User: What is the target?

Model: It is a DUF317 domain-containing protein from Streptomyces, possibly just one domain of it.

User: Where does the starting nanobody sit? Here are the sequences.

Target: MSSLSSMPPSAAEIVTAVNAAGAAAFFDHEEELLFAHPRHVPEERALDGAHILVDYKSFDPDQPYADRAWFEATEWVPDGGIDFHRQATIYTTSGWQPFAAEAARCAEAVAEWLAAPGVTAGTVLRAALAEYGITPGDGLSVTYGTHSDRFDVPVAFSRGAYGLLTLADRDGSLRHLPGAHTGWSILLHDERGEPVGDPVYITGNGDTAIDCAADSAAAAALVADWLTAPVSRHCDCYAQERHFQRHDPECNRYAGPRAVRSAA

Nanobody: QVQLQESGGGLVQAGGSLRLSCAASGSIEYIGLAGWYRQAPGKQRELLASINDLDNKFYADSVKDRFTISRDNAKNTVYLQINSLKPEDTAVYYCNSRIRKSYYSSGDYWGQGTQVTVSS

Predicted structure:
């Protein structure tokens, strides 16, 4: 059993935050690693199979931003022998808050992941897309063993061209628990993979949870509208030879369905 | 063993653009956090932008309309596009990344810097 007084102060603060969120954590003094696990699992078995590694960084002293921190919680699984591979990213900082606030957000995400492993906001969104017969691709999928943190849905354009809708929450994640869901964001990408303009769908305010099932249903409906729209969506940008690098944000291709924010 | 190498600096006219690159080499599982800083002579090092491994981005107020950070995880490379350059942007530009080398090890790494000089 780890003692808070026997670990670095920053590790002790993180362990305290994880305990307050309803999970458990310990610092491995030999490897200098911080782990999280379900409260009911004894520490001596916490690393048997899948387990969670917590990493963090305070930014270097820069007067305007010296109090900001970055946190990451990742799930790892044995890979034979003494090796492990990263199965998932549970949390990575997007709000750029001070250390204590980021530790609390990371700890909450870890505790929620452990309470309902394998069921995420992304799972709800995938099910909603399936109601329309849509099976999204996993962006950044198995390359380098990294699990996807967004869905990719190809969109046909005129003359056989394709673009891409990418779906993730406001934090760029699919992995938050449904109860912690703060809103989906859907971006359109052009034929070169470049994002085009503002999101075609965005909900919530980024700070508070919203109904994940309802948001996922609305997001899926918008994606379905993009896929069933006539391929006659014309794009004059393709005919403008000197500007083929990036579509004009006001291009007709982007005049398609858009979400009404905060229908509350 | 992990090394960060900046490139893409140089001399440029005011109003011009440069694309800086930071390539990470060595034994790397992934880059968890990457960022760009600059330091002009006699000044403190200044954070410009950061990006996590899910493409969430932070920009300092001084640069947010002119600079764009991005990353290519397949190449372990982080980019900074710097546009509408002004003489006051003249500095040594550094990348800094928190890199997971393996399950057992992560660390903070700095490049050696690349000079950007903006002439009037």
């Amino acid at each position: 059993m780890s003692s808070l007084s026997s670990m670095p102060p920053s590790a002790a603060e993180i362990v305290t935050a994880v305990n307050a969120a309803g999970a458990a954590a310990f610092f491995d003094h030999e490897e200098e690693l911080l782990f999280a696990h379900p409260r009911h699992v004894p520490e001596e078995r916490a690393l048997d199979g899948a387990h969670i590694l917590v990493d963090y960084k305070s930014f270097d002293p820069d007067q305007p931003y010296a109090d900001r921190a970055w946190f990451e919680a990742t799930e790892w699984v044995p890979d034979g022998g003494i090796d492990f591979h990263r199965q998932a990213t549970i949390y990575t900082t997007s709000g750029w808050q001070p250390f204590a606030a980021e530790a609390a957000r990371c700890a909450e995400a870890v505790a929620e992941w452990l309470a309902a492993p394998g069921v995420t906001a992304g799972t709800v969104l995938r099910a909603a897309l399936a109601e329309y017969g849509i099976t999204p691709g996993d962006g950044l999928s198995v390359t380098y063993g990294t699990h996807s943190d967004r869905f990719d849905v190809p969109v046909a354009f005129s003359r056989g061209a394709y673009g891409l809708l990418t779906l993730a929450d406001r934090d760029g994640s699919l992995r938050h628990l449904p109860g912690a869901h703060t809103g989906w964001s859907i971006l359109l990408h052009d034929e070169r993979g470049e994002p085009v303009g503002d999101p075609v769908y965005i909900t919530g305010n980024g700070d508070t949870a919203i109904d994940c099932a309802a948001d996922s249903a609305a997001a899926a409906a918008l994606v379905a509208d993009w896929l069933t729209a006539p391929v006659s969506r014309h794009c004059d940008c393709y005919a403008q030879e000197r500007h083929f690098q990036r579509h004009d944000p006001e291009c007709n291709r982007y005049a398609g369905p858009r979400a009404v924010r905060s229908a509350a | 063993q992990v090394q960060l190498q900046e490139s893409g600096g140089g001399l440029v006219q005011a109003g011009g653009s440069l694309r800086l690159s930071c390539a990470a080499s060595g034994s790397i599982e992934y880059i968890g956090l990457a960022g760009w800083y600059r330091q002009a002579p006699g000044k403190q090092r200044e954070l410009l932008a950061s990006i996590n491994d899910l493409d969430n981005k932070f920009y300092a107020d001084s640069v947010k309309d002119r600079f764009t950070i991005s990353r290519d995880n397949a190449k372990n490379t982080v980019y900074l596009q710097i546009n509408s350059l002004k003489p006051e942007d003249t500095a040594v530009y550094y990348c800094n990344s928190r890199i997971r080398k393996s399950y057992y090890s992560s660390g903070d790494y700095w490049g050696q810097g690349t000079q950007v000089t903006v002439s009037s």

Model: It covers target strands bearing aromatic Trp70 and Trp76 and charged Asp55, Lys57 and Glu72, plus neighboring loops. Numbering is sequential along each chain, without antibody conventions. All structures and binding effects here are computed, not measured.

User: What do Tyr30Arg and Asn96Ile do?

Model: Binder Tyr30 in CDR1 contacts target Glu72, Trp76 and Arg86, while Asn96 in CDR3 hydrogen-bonds to target Lys57. The pair ranks far worse than the parent, the best design so far. No reliable pose emerges. Arginine may repel target Arg86, and isoleucine's side chain cannot hydrogen-bond.

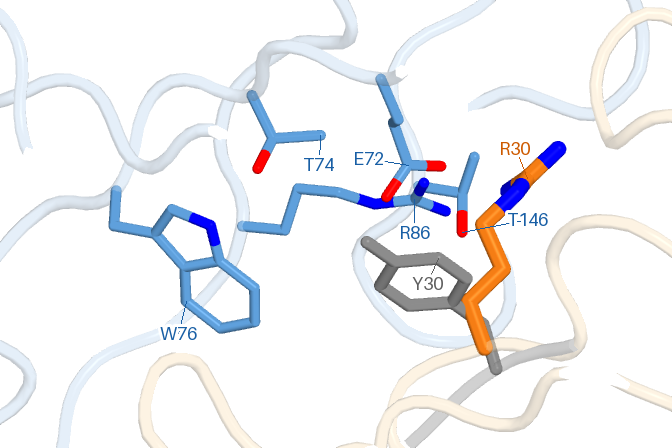
Tyr30Arg near target Glu72, Trp76 and Arg86, with the old side chain gray, the new orange and target residues blue. Only one of the repeated predictions is pictured each time, with dashes for its possible hydrogen bonds; the text follows the consensus of the predictions, so the two can differ.

User: And Gly32Phe, Asp53Asn and Asn96Lys?

Model: Binder Gly32 grazes target Trp70 and Glu72, Asp53 in CDR2 salt-bridges target Arg86, and Asn96 bonds to target Lys57. The predicted loss is large, with placement uncertain. Phenylalanine may crowd the site, and the new lysine may repel the target's.

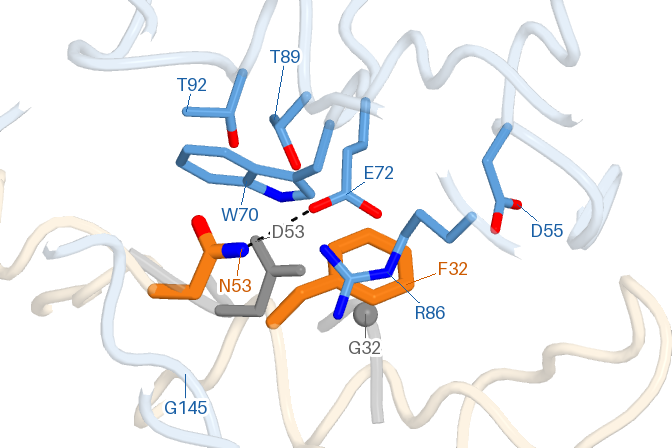
Asp53Asn and Gly32Phe near target Trp70, Glu72 and Arg86.

User: What about Tyr30Thr, Leu54Val and Ser106Pro?

Model: Binder Tyr30 bonds to target Glu72, Leu54 touches target Thr92, and Ser106 bonds to target Asp55. This ranks far worse. The binder shifts, its valine touching target Thr92 and Asp171 and its proline target Leu33. Threonine makes little contact, and the lost hydrogen bonds probably matter.

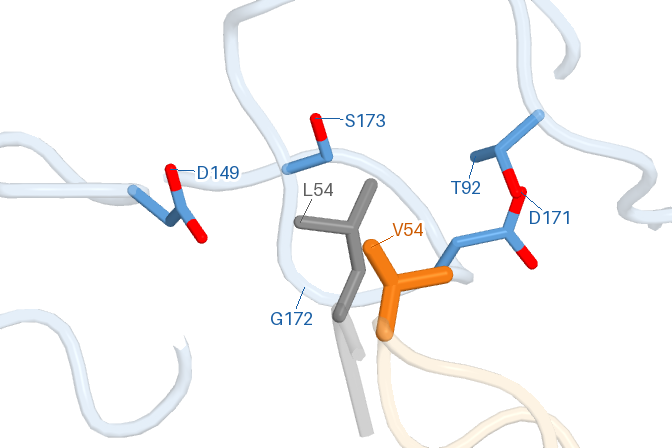
Leu54Val near target Thr92 and Asp171.

User: Arg98Lys with Arg100Phe?

Model: Both CDR3 arginines salt-bridge target Asp55. Arg98 also touches target Lys57 and Trp70, and Arg100 target Leu53 and Trp76. Predicted binding is far worse, and no pose is dependable. Phenylalanine drops a charge and lysine lacks arginine's flat end, so either could contribute.

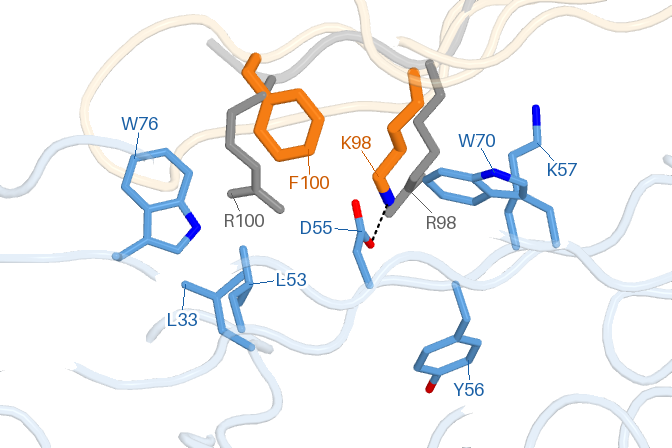
Arg98Lys and Arg100Phe around target Asp55, Trp70 and Trp76.

User: How do Tyr30Asp and Lys57Tyr fare?

Model: Binder Tyr30 lies against target Glu72, Trp76 and Arg86, whereas binder Lys57 only skims target Trp96. They rank far worse, leaving the pose unresolved. Aspartate plausibly hurts by replacing a ring with negative charge near target Glu72.

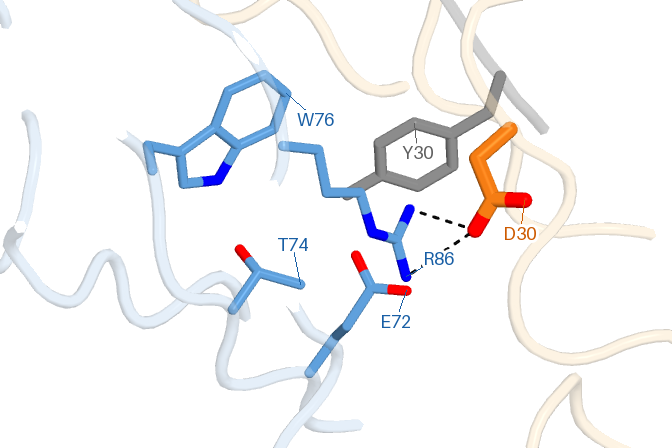
Tyr30Asp near target Glu72, Trp76 and Arg86.

User: And Tyr30Ser with Tyr103Leu?

Model: Binder Tyr30 and Tyr103 both touch target Trp76. Tyr103 also nestles among target Phe35, His51 and Phe84, hydrogen-bonding to the histidine. The result is a large predicted loss, without a trustworthy pose. Removing both rings likely sacrifices aromatic contact and hydrogen bonds.

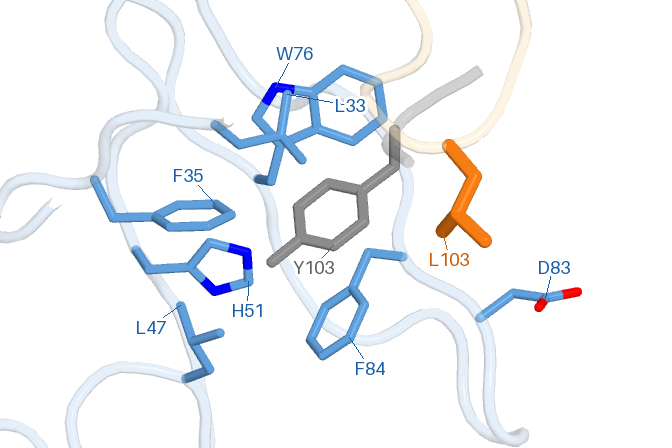
Tyr103Leu among target Phe35, His51, Trp76 and Phe84.

User: What of Asn52Asp, Tyr103Asp and Asp108Gly?

Model: Binder Asn52 bonds to target Thr93's backbone, Tyr103 occupies that aromatic pocket, and Asp108 salt-bridges target Lys57. The trio ranks far worse and cannot be placed reliably. A charge probably suits the pocket poorly, and glycine cannot form the bridge.

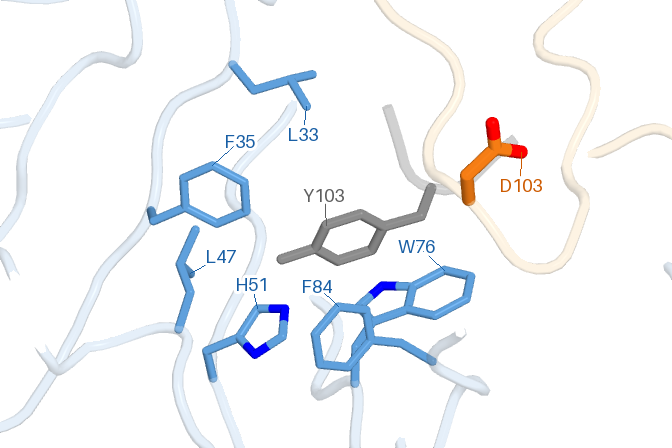
Tyr103Asp among target Phe35, His51, Trp76 and Phe84.

User: Glu29Asp, Gly32Asn and Arg98Tyr?

Model: Binder Glu29 touches target Trp76, Gly32 brushes target Trp70 and Glu72, and Arg98 salt-bridges target Asp55. This design ranks better and becomes the parent. Its Asp29 makes little contact, but Asn32 and Tyr98 both meet target Trp70 and hydrogen-bond to target Glu72 and Asp55, respectively. These contacts may outweigh the salt bridges lost at binder positions 53 and 98, though no substitution is isolated.

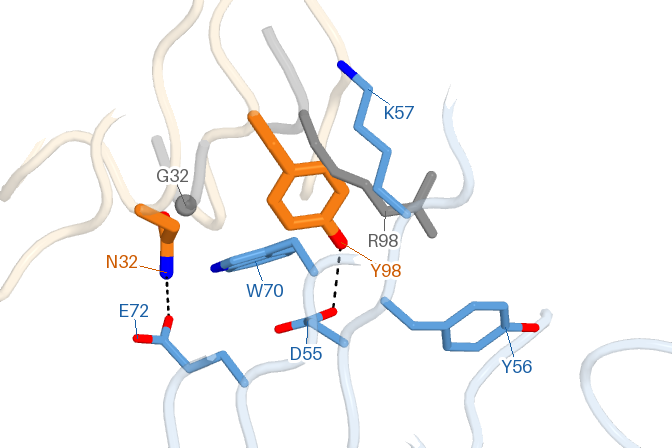
Arg98Tyr and Gly32Asn near target Asp55, Trp70 and Glu72.

User: What happens with Ile51Pro and Tyr98Asp?

Model: Binder Ile51 has no consistent target contact, while Tyr98 engages target Asp55 and Trp70. The variant is predicted to bind far worse, its position unclear. Aspartate may repel target Asp55, and proline could distort the start of CDR2.

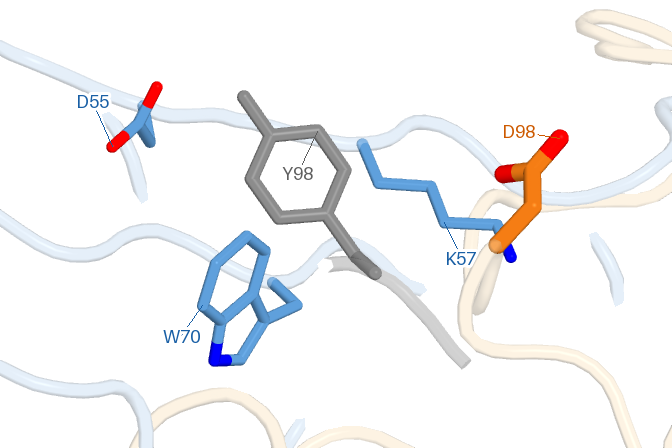
Tyr98Asp near target Asp55, Lys57 and Trp70.

User: And Leu33Gln with Asn56Gln?

Model: Binder Leu33 touches target Lys57, Phe59, Trp70 and Trp96, and Asn56 touches target Ser94. The pair gives a predicted gain and is carried forward. In a shifted pose, binder Gln33 hydrogen-bonds to target Lys57, Gln56 to target Asp171 and His176, and framework Tyr37 to target Phe59's backbone. Glutamine's reach and polar tip probably suit these partners.

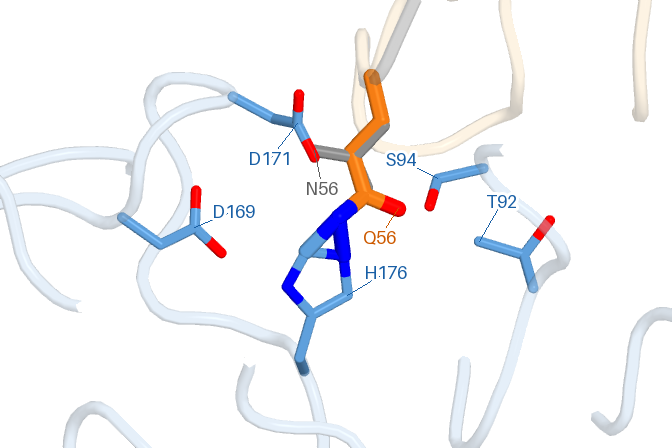
Asn56Gln near target Ser94, Asp171 and His176.

User: Gln56Thr and Tyr104His?

Model: Binder Gln56 bonds to target Asp171 and His176, and Tyr104 rests against target Glu31. These rank far worse. Yet threonine keeps both bonds and histidine gains one to target Glu31, so local contacts don't explain it. Several contacts with target Phe59 disappear elsewhere.

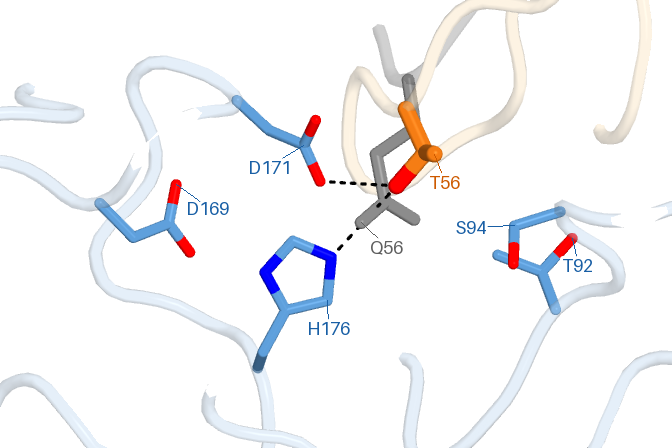
Gln56Thr near target Ser94, Asp171 and His176.

User: How about Phe58Tyr and Tyr98Gln?

Model: Binder Phe58 touches target Gly95 and Trp96, while Tyr98 spans target Asp55, Lys57 and Trp70. A large predicted loss follows. The new tyrosine retains only target Trp96, and glutamine only target Trp70. Losing the bond to target Asp55 may contribute, alongside weakened contact with target Phe59.

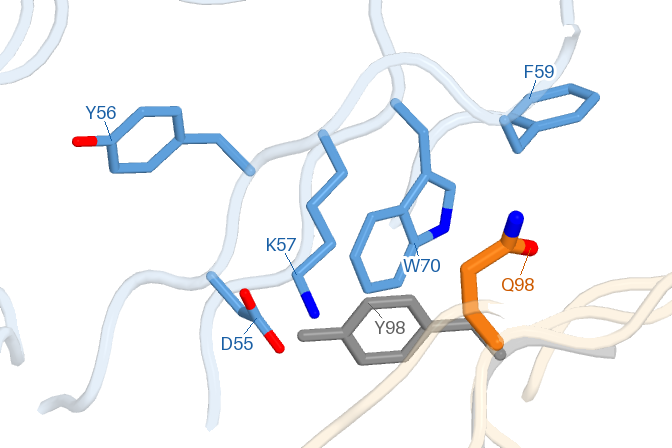
Tyr98Gln near target Asp55, Lys57 and Trp70.

User: And Gln33Ile, Lys57Arg and Arg100Lys?

Model: Binder Gln33 bonds to target Lys57, binder Lys57 skims target Ser94, and Arg100 contacts target Leu53, Asp55 and Trp76. The set ranks far worse. Isoleucine keeps its aromatic neighbors but loses the bond, arginine finds no lasting partner, and lysine keeps the salt bridge but misses target Leu53. Those losses may add up.

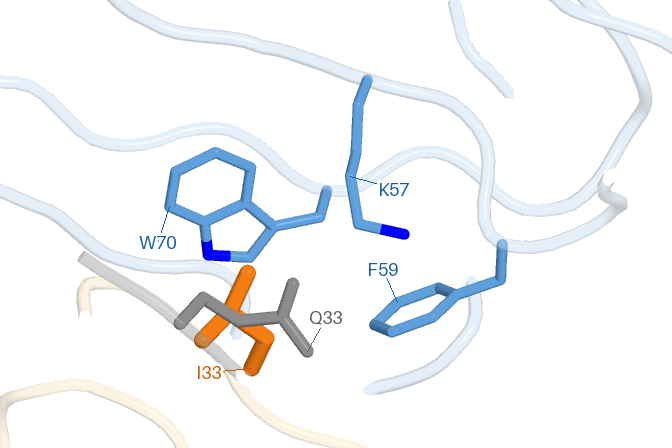
Gln33Ile near target Lys57, Phe59 and Trp70.

User: What do Gln56His, Phe58Ser and Asp108Pro do?

Model: Binder Gln56 bonds to target Asp171 and His176, Phe58 touches target Gly95 and Trp96, and Asp108 pairs with target Lys57. Predicted binding is far worse. The pose moves, histidine loses target Asp171, and serine and proline lack stable contacts. The missing salt bridge is one plausible cause.

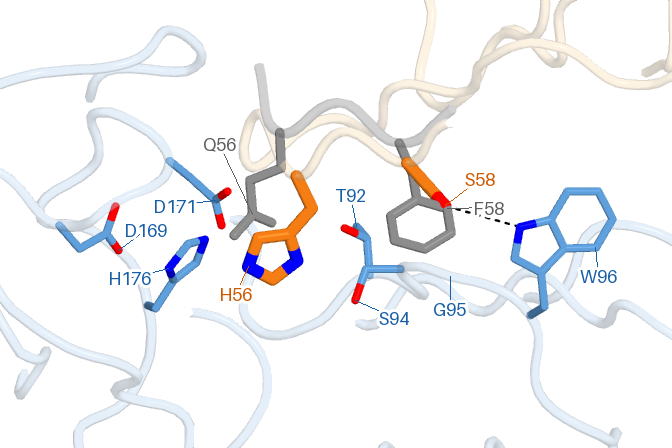
Gln56His and Phe58Ser near target Trp96, Asp171 and His176.

User: Gln33Tyr, Gln56His and Asn96Glu?

Model: Binder Gln33 and Asn96 bond to target Lys57, and Gln56 to target Asp171 and His176. This step ranks worse. Tyrosine keeps its bond and glutamate forms a salt bridge, but histidine touches only target Ser94. Its lost bonds, and reduced contact with target Phe59, may outweigh the bridge.

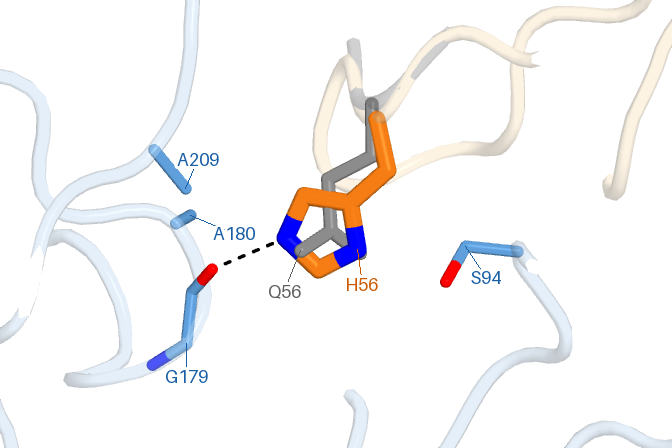
Gln56His near target Ser94.

User: And Asp53Ser with Phe58Ala?

Model: Binder Asp53 bonds to target Thr89 near the like-charged target Glu72, and Phe58 touches target Gly95 and Trp96. The ranking is essentially unchanged, so the parent stays. Serine bonds to target Glu72, and alanine still touches target Trp96. Relieved repulsion may offset the lost ring, or neither matters much.

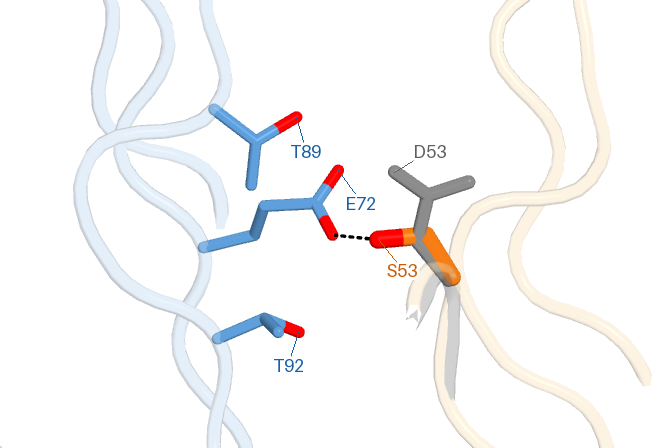
Asp53Ser near target Glu72, Thr89 and Thr92.

User: Which design ranks best overall?

Model: The one carrying Glu29Asp, Gly32Asn, Leu33Gln, Asn56Gln and Arg98Tyr. It is predicted to bind far better than the start, with a confidently modelled interface.

Final sequence: QVQLQESGGGLVQAGGSLRLSCAASGSIDYINQAGWYRQAPGKQRELLASINDLDQKFYADSVKDRFTISRDNAKNTVYLQINSLKPEDTAVYYCNSYIRKSYYSSGDYWGQGTQVTVSS

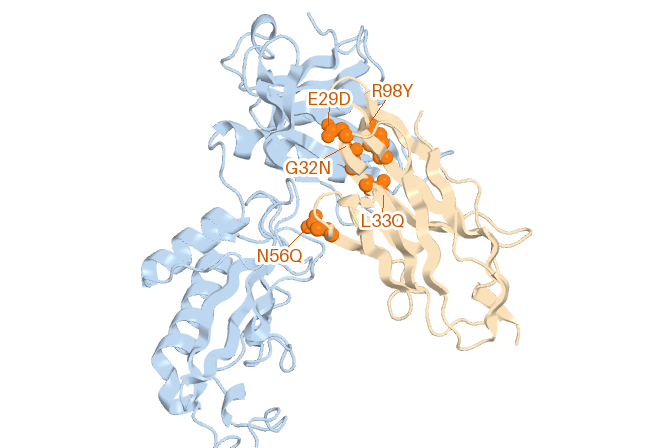
The final complex, with the target pale blue, the binder pale orange and changed side chains as orange spheres.

User: So what does this target want?

Model: The predictions favor side chains that combine close packing with hydrogen bonding. Binder Tyr30 and Asn32 engage target Glu72, Tyr98 spans target Asp55 and Trp70, and Tyr103 fills the aromatic pocket. Binder Arg100 supplies positive charge to target Asp55, while Gln33, Asn96 and Asp108 offer polar or acidic partners to target Lys57. Binder Gln56 reaches target Asp171 and His176, and Tyr37 holds target Phe59's backbone.

Binder positions 53 and 58 appear more tolerant. The predictions disfavor replacing the tyrosines at 30, 98 and 103, putting like charges near target Asp55 or Lys57, and adding prolines. Since every substitution comes with others, these preferences remain inferences.